Engineer: The target is Electron transfer DM13 from Pseudomonadota, possibly a single domain: MLEEKAQSALFTAELTRGLKGSDFLHWGEGTISVSTTEIVHEGKLAPGPDYMVYLTNEFVEDEAEFEVIKDQARLIGPVKTFGGFLLSVPEGVDVNAHTTVVVWCESFGEFITAAKYR

The starting nanobody, numbered sequentially like the target, is: AVQLQASGGGFVQPGGSLRLSCAASGFLDSIDVMGWFRQAPGKEREFVSYIYIREGGNYYEDSVKGRFTISRDNSKNTVYLQMNSLRAEDTATYYCAATVYDSRIRKLGEYWGQGTQVTVSS

Computed backbone of the complex, before any changes:
């Protein structure tokens, strides 16, 4: 299912553990696939509570960078699994208007990971 | 630098309890989160639990939720892992770890203590 949805993507990007904001508790790895209707992750995320996925217009790689642009970021939805996820792109969101997928811990205000897809 | 000393491991029968301690020293004002990982022979190190030092928020791996409790004593700069209802699958070397995060300089450091052995066997 995730694999099937990922193959219909317009864009792909890789989550890596080498970001400025990455550590043993804040990371992601694997492939992000972006289509007009769905965002798919095949891989792993560091476990944690209350993850939200945002799209942004600028690549960010730590908490401080994301907080600067968070009020302009577009919320996609919550993630409750850490071995891959599938989220629907909300109506009115244009994935071509953004560049970056960010995973954020809303409860603790913590950067988890990001990938630039275009 | 941050230095971490883990202790409290031992031999226990299934269903028993142990309490692990991790005492931190060094640049303690810069510690963001402390946590526990474990590694059994022939397996990869796995996340167990963490606690944010200043805010107190915590999180648990699903297999230990409800059995393990992480806590902090600010006066002793020590984090504890209370392990109840222990099972054979909990047998591992347990490692305390901490992150040091300063968003102004955009640097993260990871610090690990020496492991403490937990053995659950009848």

Analyst: Every structure and outcome here comes from computational prediction, with nothing measured experimentally.

Engineer: The first round combines Y59N, T99E and Y101R. What happens?

Analyst: Binder Y59 rests on target P47, G48 and P49, T99 meets target D23 and F24, and Y101 has no steady partner. The variant is expected to be a weaker binder, so the start remains the parent, our running best. No reliable pose emerges to explain why.

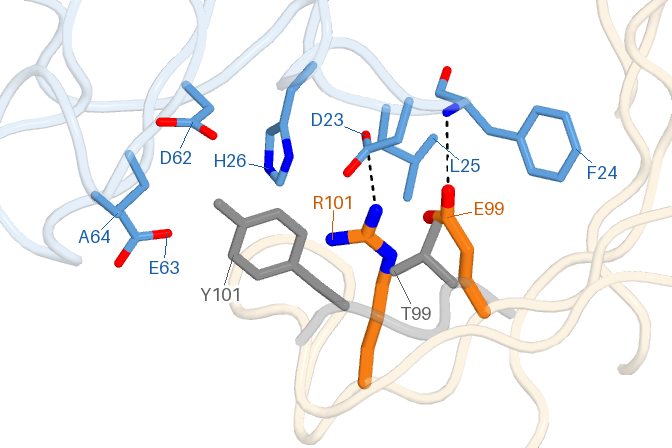
T99E and Y101R near target D23, F24 and H26, with old side chains gray, new ones orange and target residues blue. Each close-up shows one of several predicted models, with close polar atoms joined by dashes; the discussion ignores those that don't recur across predictions.

Engineer: What about Y52M with R106K?

Analyst: Binder Y52 hydrogen-bonds to target H26 and touches target F108 and E110, while R106 sits near the like-charged target K20. A weaker binder is expected. Its placement is uncertain, and neither substitution can be singled out.

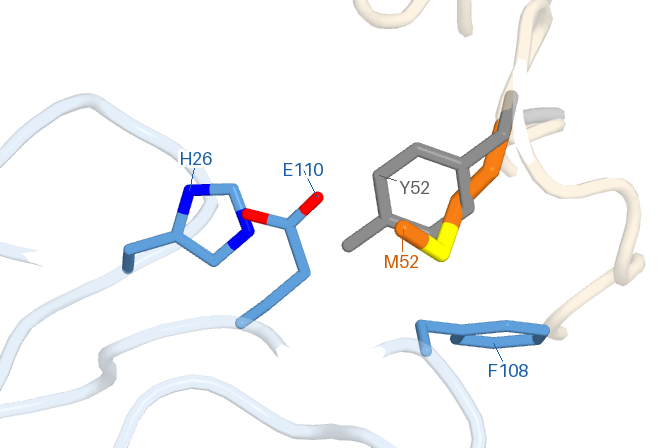
Y52M overlaid on the parent's pose, beside target H26, F108 and E110.

Engineer: And the CDR3 charge swaps R106E and E110R?

Analyst: Binder R106 neighbors target K20, and binder E110 contacts target D23 and F24, hydrogen-bonding to the latter's backbone. This is also expected to be a weaker binder, with no dependable structure to interpret.

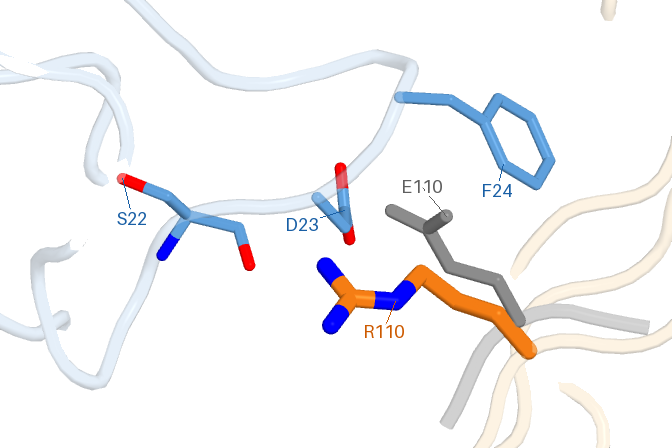
E110R overlaid on the parent's pose, beside target S22, D23 and F24.

Engineer: How does T99A fare?

Analyst: T99, in CDR3, lies against target D23 and F24. The variant is expected to be a much stronger binder and becomes the parent. Alanine keeps the F24 contact and the pose shifts: binder Y50 gains packing and a backbone hydrogen bond at target P47, binder D32 leaves the like-charged target E110, and Y52 loses its bond to target H26. A smaller side chain probably lets the nanobody settle more favorably.

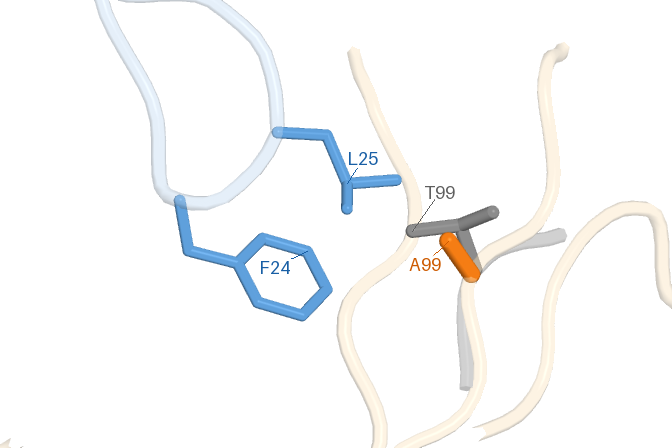
T99A beside target F24 and L25, with the old binder overlaid on the new pose.

Engineer: What does Y50K do in CDR2?

Analyst: Y50 presses against target L25 and P47 and bonds to P47's backbone. With lysine, a much weaker binder is expected. It hydrogen-bonds to both residues' backbones but loses the packing, suggesting that polar bonds cannot replace the ring.

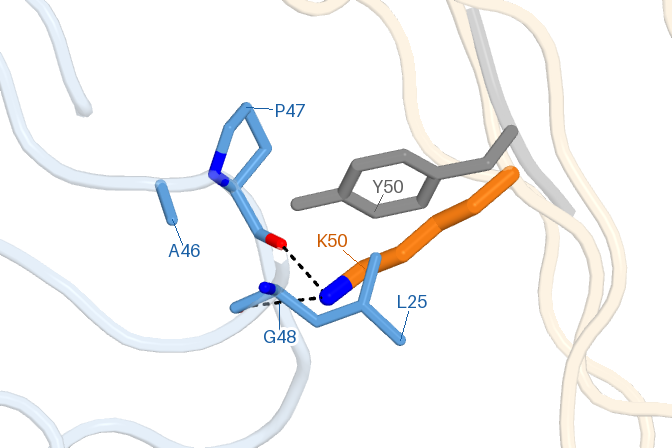
Y50K beside target L25, A46, P47 and G48.

Engineer: Suppose Y50H, E55Y and Y59R come together?

Analyst: Besides Y50's contacts, this involves binder E55 on target P49 and F108, and Y59 on target P47, G48 and F82. The combination is expected to be a much weaker binder. It cannot be placed reliably, leaving the cause open.

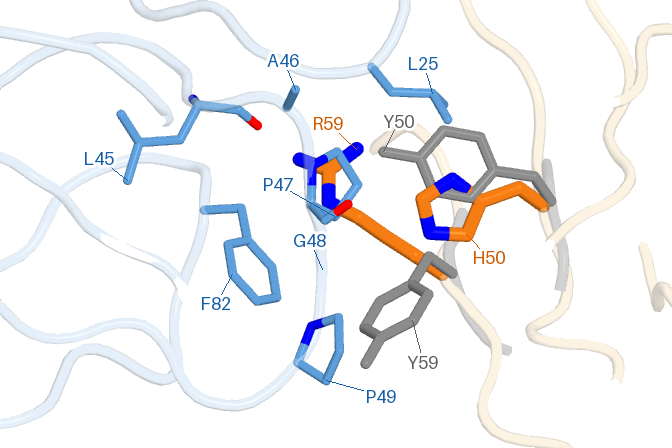
Y59R and Y50H overlaid on the parent's pose, near target L25, P47 and F82.

Engineer: What about D32R and E110F?

Analyst: Binder D32, in CDR1, only grazes target F108, and binder E110 rests on target F24. This pair is expected to give a stronger binder, and both carry forward. R32 packs against target F108 and forms a salt bridge with target E110, while F110 covers target D23, F24 and L25. Charge pairing and broader hydrophobic contact may both contribute.

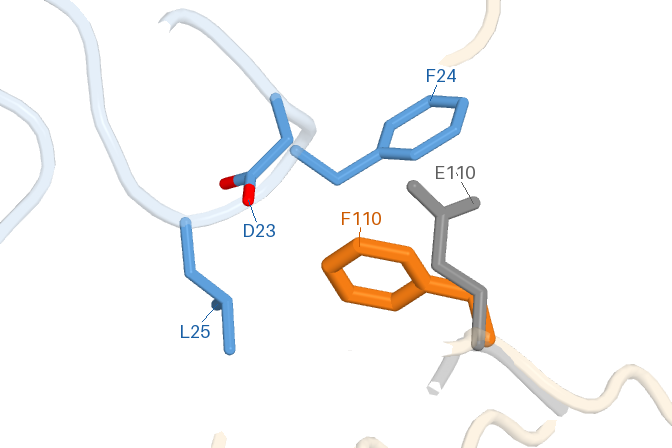
E110F beside target D23, F24 and L25.

Engineer: How do R32M, R54W and L108K compare with that parent?

Analyst: R32 holds that salt bridge, R54 has no steady partner, and binder L108 touches target L25 and H26. The result is expected to be a weaker binder. M32 keeps only the packing, W54 stays unengaged, and K108 pairs with target E63 and E110. Those bridges apparently fail to offset the lost contacts.

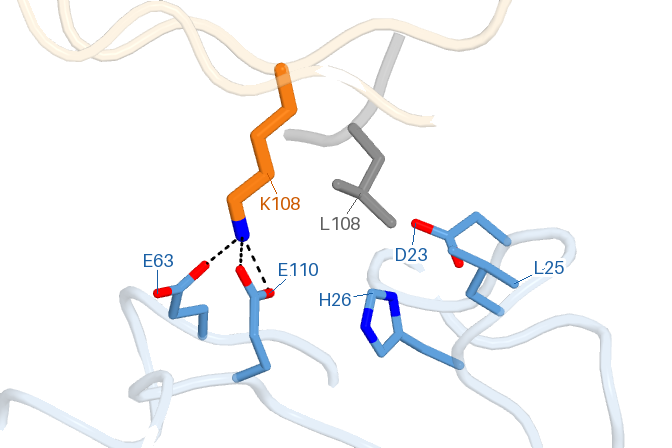
L108K among target L25, H26, E63 and E110.

Engineer: And V33F, R54L and F110R?

Analyst: Binder V33 touches target L25, R54 remains free, and F110 spans target D23 through L25. A much weaker binder is expected. No trustworthy pose results, so disrupted packing around L25 is only a possibility.

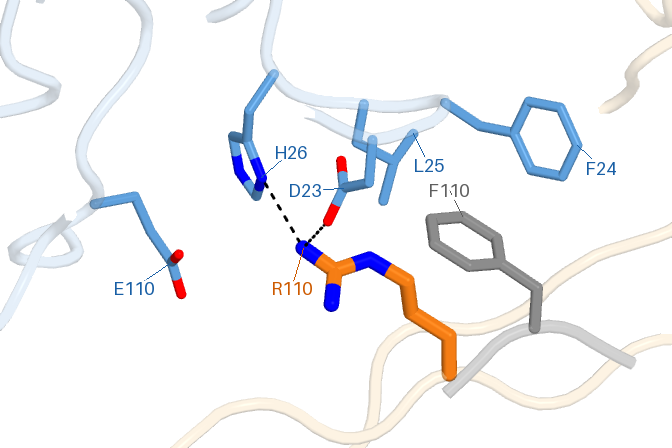
F110R near target D23, F24 and L25.

Engineer: What does R32Y do alone?

Analyst: R32 contacts target F108 and pairs with target E110. The variant is expected to be a weaker binder. Tyrosine touches target L25 and F108 but, like methionine, forms no salt bridge, which suggests the positive charge matters.

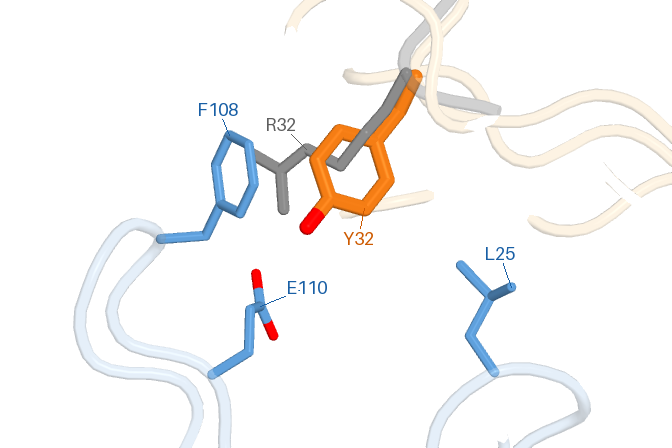
R32Y beside target L25, F108 and E110.

Engineer: And Y50F?

Analyst: Y50's ring lies on target L25 and P47, with a hydrogen bond to P47's backbone. Removing the hydroxyl is expected to make a much weaker binder. Phenylalanine preserves the packing but loses the bond. Taken with lysine, this implies that the position needs both ring and hydroxyl.

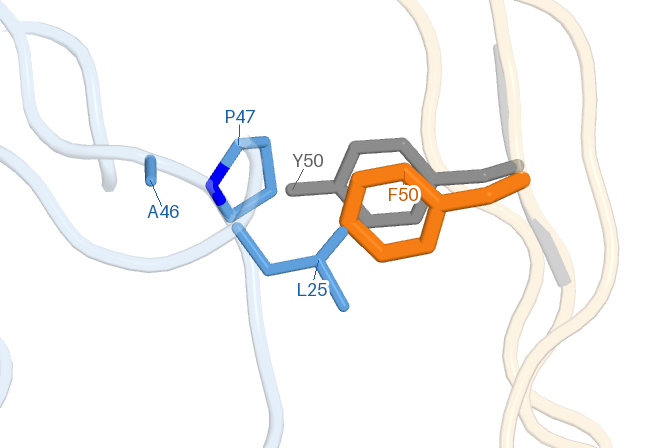
Y50F beside target L25, A46 and P47.

Engineer: What happens with F110Y?

Analyst: Binder F110 covers target D23, F24 and L25. The variant is expected to bind about equally well, so the parent stays. Tyrosine retains the packing and adds hydrogen bonds to D23 and L25's backbone, perhaps just repaying the cost of taking its hydroxyl out of water.

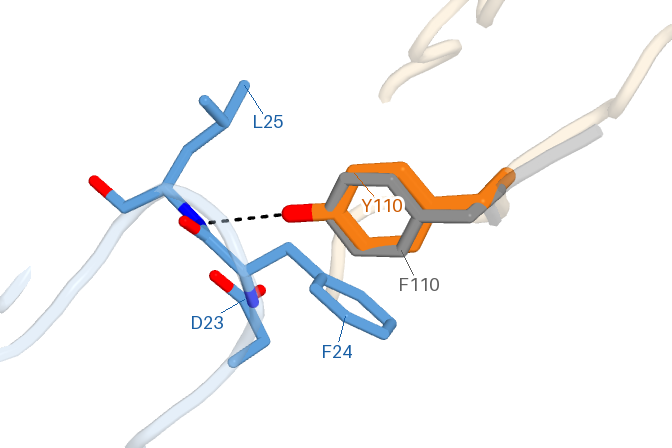
F110Y beside target D23, F24 and L25.

Engineer: How about R106Y with L108S?

Analyst: Binder R106 now touches target E63 and forms a salt bridge with target E67, while L108 sits on target L25 and H26. A much weaker binder is expected. The pose is unresolved, though losing both charge and hydrophobic bulk is a plausible cause.

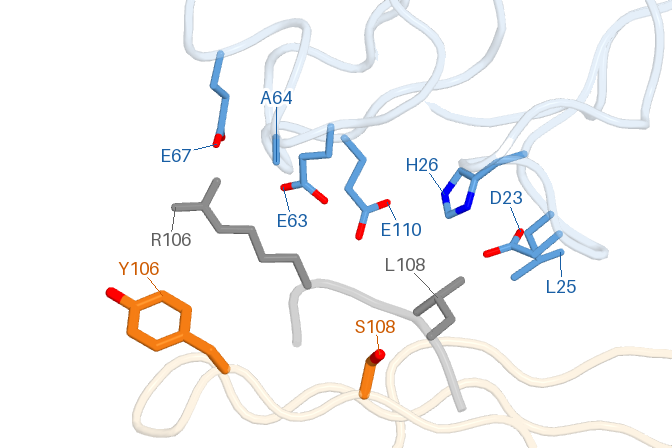
L108S and R106Y overlaid on the parent's pose, near target L25, H26, E63 and E67.

Engineer: And R106H with F110N?

Analyst: R106 engages those two target glutamates, and F110 lies across target D23 through L25. This too is expected to be a much weaker binder. H106 finds no steady partner, and N110 reaches only target F24. Either loss could be responsible.

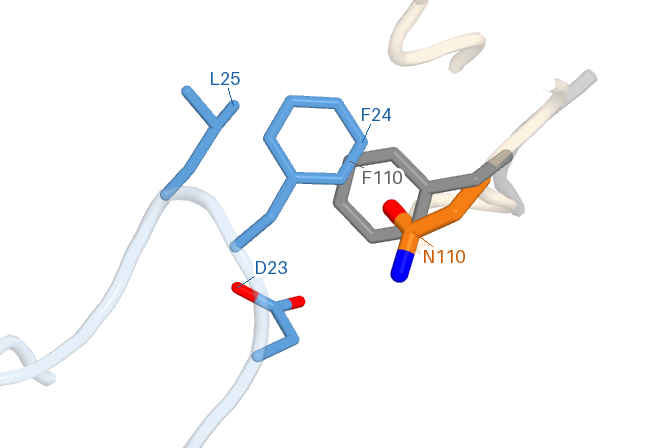
F110N beside target D23, F24 and L25.

Engineer: What comes of E55L, G57I and G109L?

Analyst: Binder E55, in CDR2, touches target P49, and neither glycine makes steady contact. The variant is expected to be a stronger binder and becomes the parent. L55 meets target P49 and F108, while I57 and L109 remain unengaged. Binder R45 also reaches target F24, and Y59 bonds to target G48's backbone. Leucine plausibly suits this nonpolar patch better than glutamate, but its contribution is not isolated.

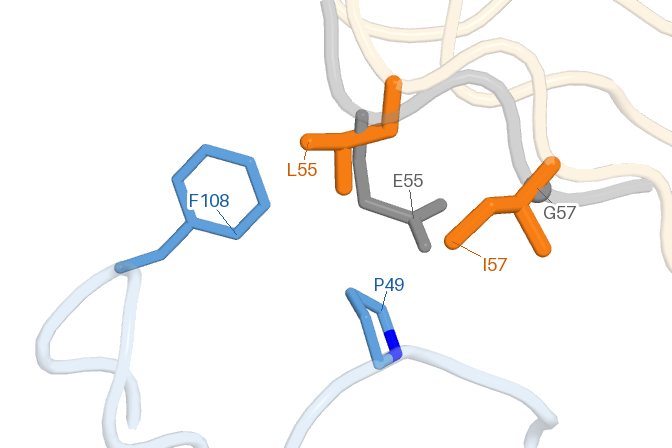
E55L and G57I near target P49 and F108.

Engineer: What about Y50E and L108V?

Analyst: Y50 still engages target L25 and P47, and L108 meets target L25 and H26. Together, the substitutions are expected to yield a much weaker binder. E50 merely brushes the target, and V108 retains only H26. Losing tyrosine probably matters, as in earlier rounds, and the shorter valine may add to it.

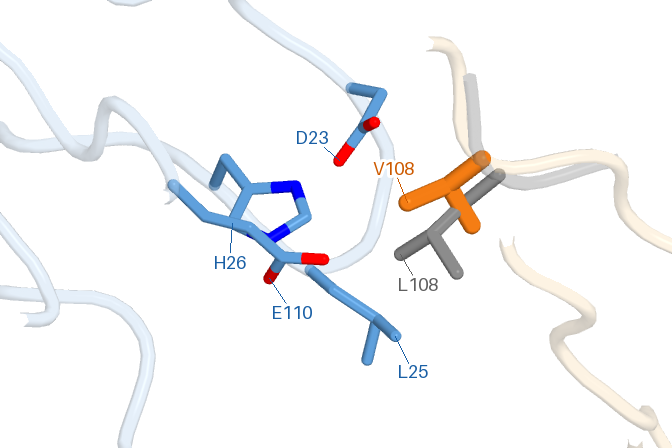
L108V near target D23, L25, H26 and E110.

Engineer: And Y59I?

Analyst: Binder Y59 spans target P47, G48, P49 and F82, bonding to G48's backbone. The variant is expected to be a much weaker binder. Isoleucine keeps the first three contacts but loses F82 and the hydrogen bond, so tyrosine's reach and hydroxyl seem important.

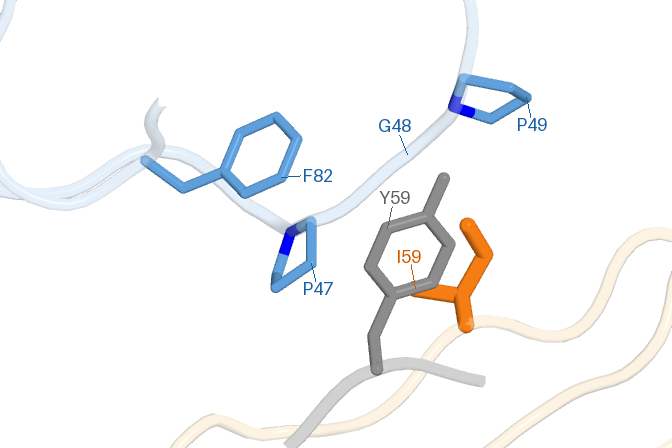
Y59I beside target P47, G48, P49 and F82.

Engineer: Which design comes out best overall?

Analyst: The one carrying T99A, D32R, E110F, E55L, G57I and G109L, expected to be a much stronger binder than the start: AVQLQASGGGFVQPGGSLRLSCAASGFLDSIRVMGWFRQAPGKEREFVSYIYIRLGINYYEDSVKGRFTISRDNSKNTVYLQMNSLRAEDTATYYCAAAVYDSRIRKLLFYWGQGTQVTVSS

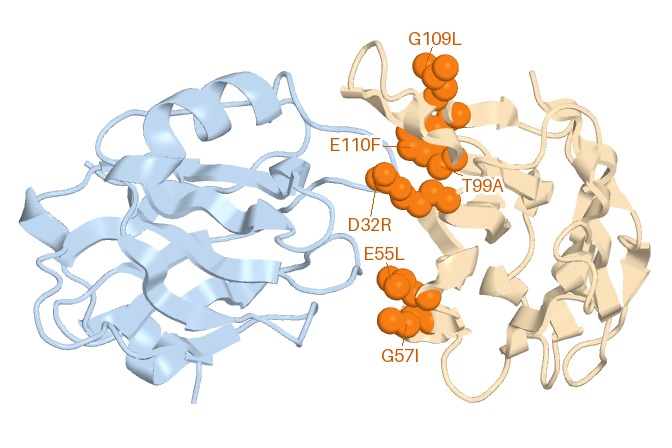
The final complex, with the target pale blue, the binder pale orange and side chains that differ from the start as orange spheres.

Engineer: What does this target want from a binder?

Analyst: The predictions favor hydrophobic cover for its loops. Binder V33, F37, L108, F110 and W112 gather around target F24 and L25, with tyrosine also acceptable at 110, while binder Y52 and L55 cover target P49 and F108. Tyrosines at binder positions 50 and 59 combine packing with backbone hydrogen bonds at target P47 and G48, and a small alanine is preferred at 99. Arginines at 32 and 106 complement target E110 and the helical E63 and E67, respectively.

The predictions disfavor replacing either Y50 or Y59 and removing R32's charge. Putting arginine or asparagine at binder position 110, or replacing L108 or R106, also looks unfavorable, though that evidence comes only from combined substitutions.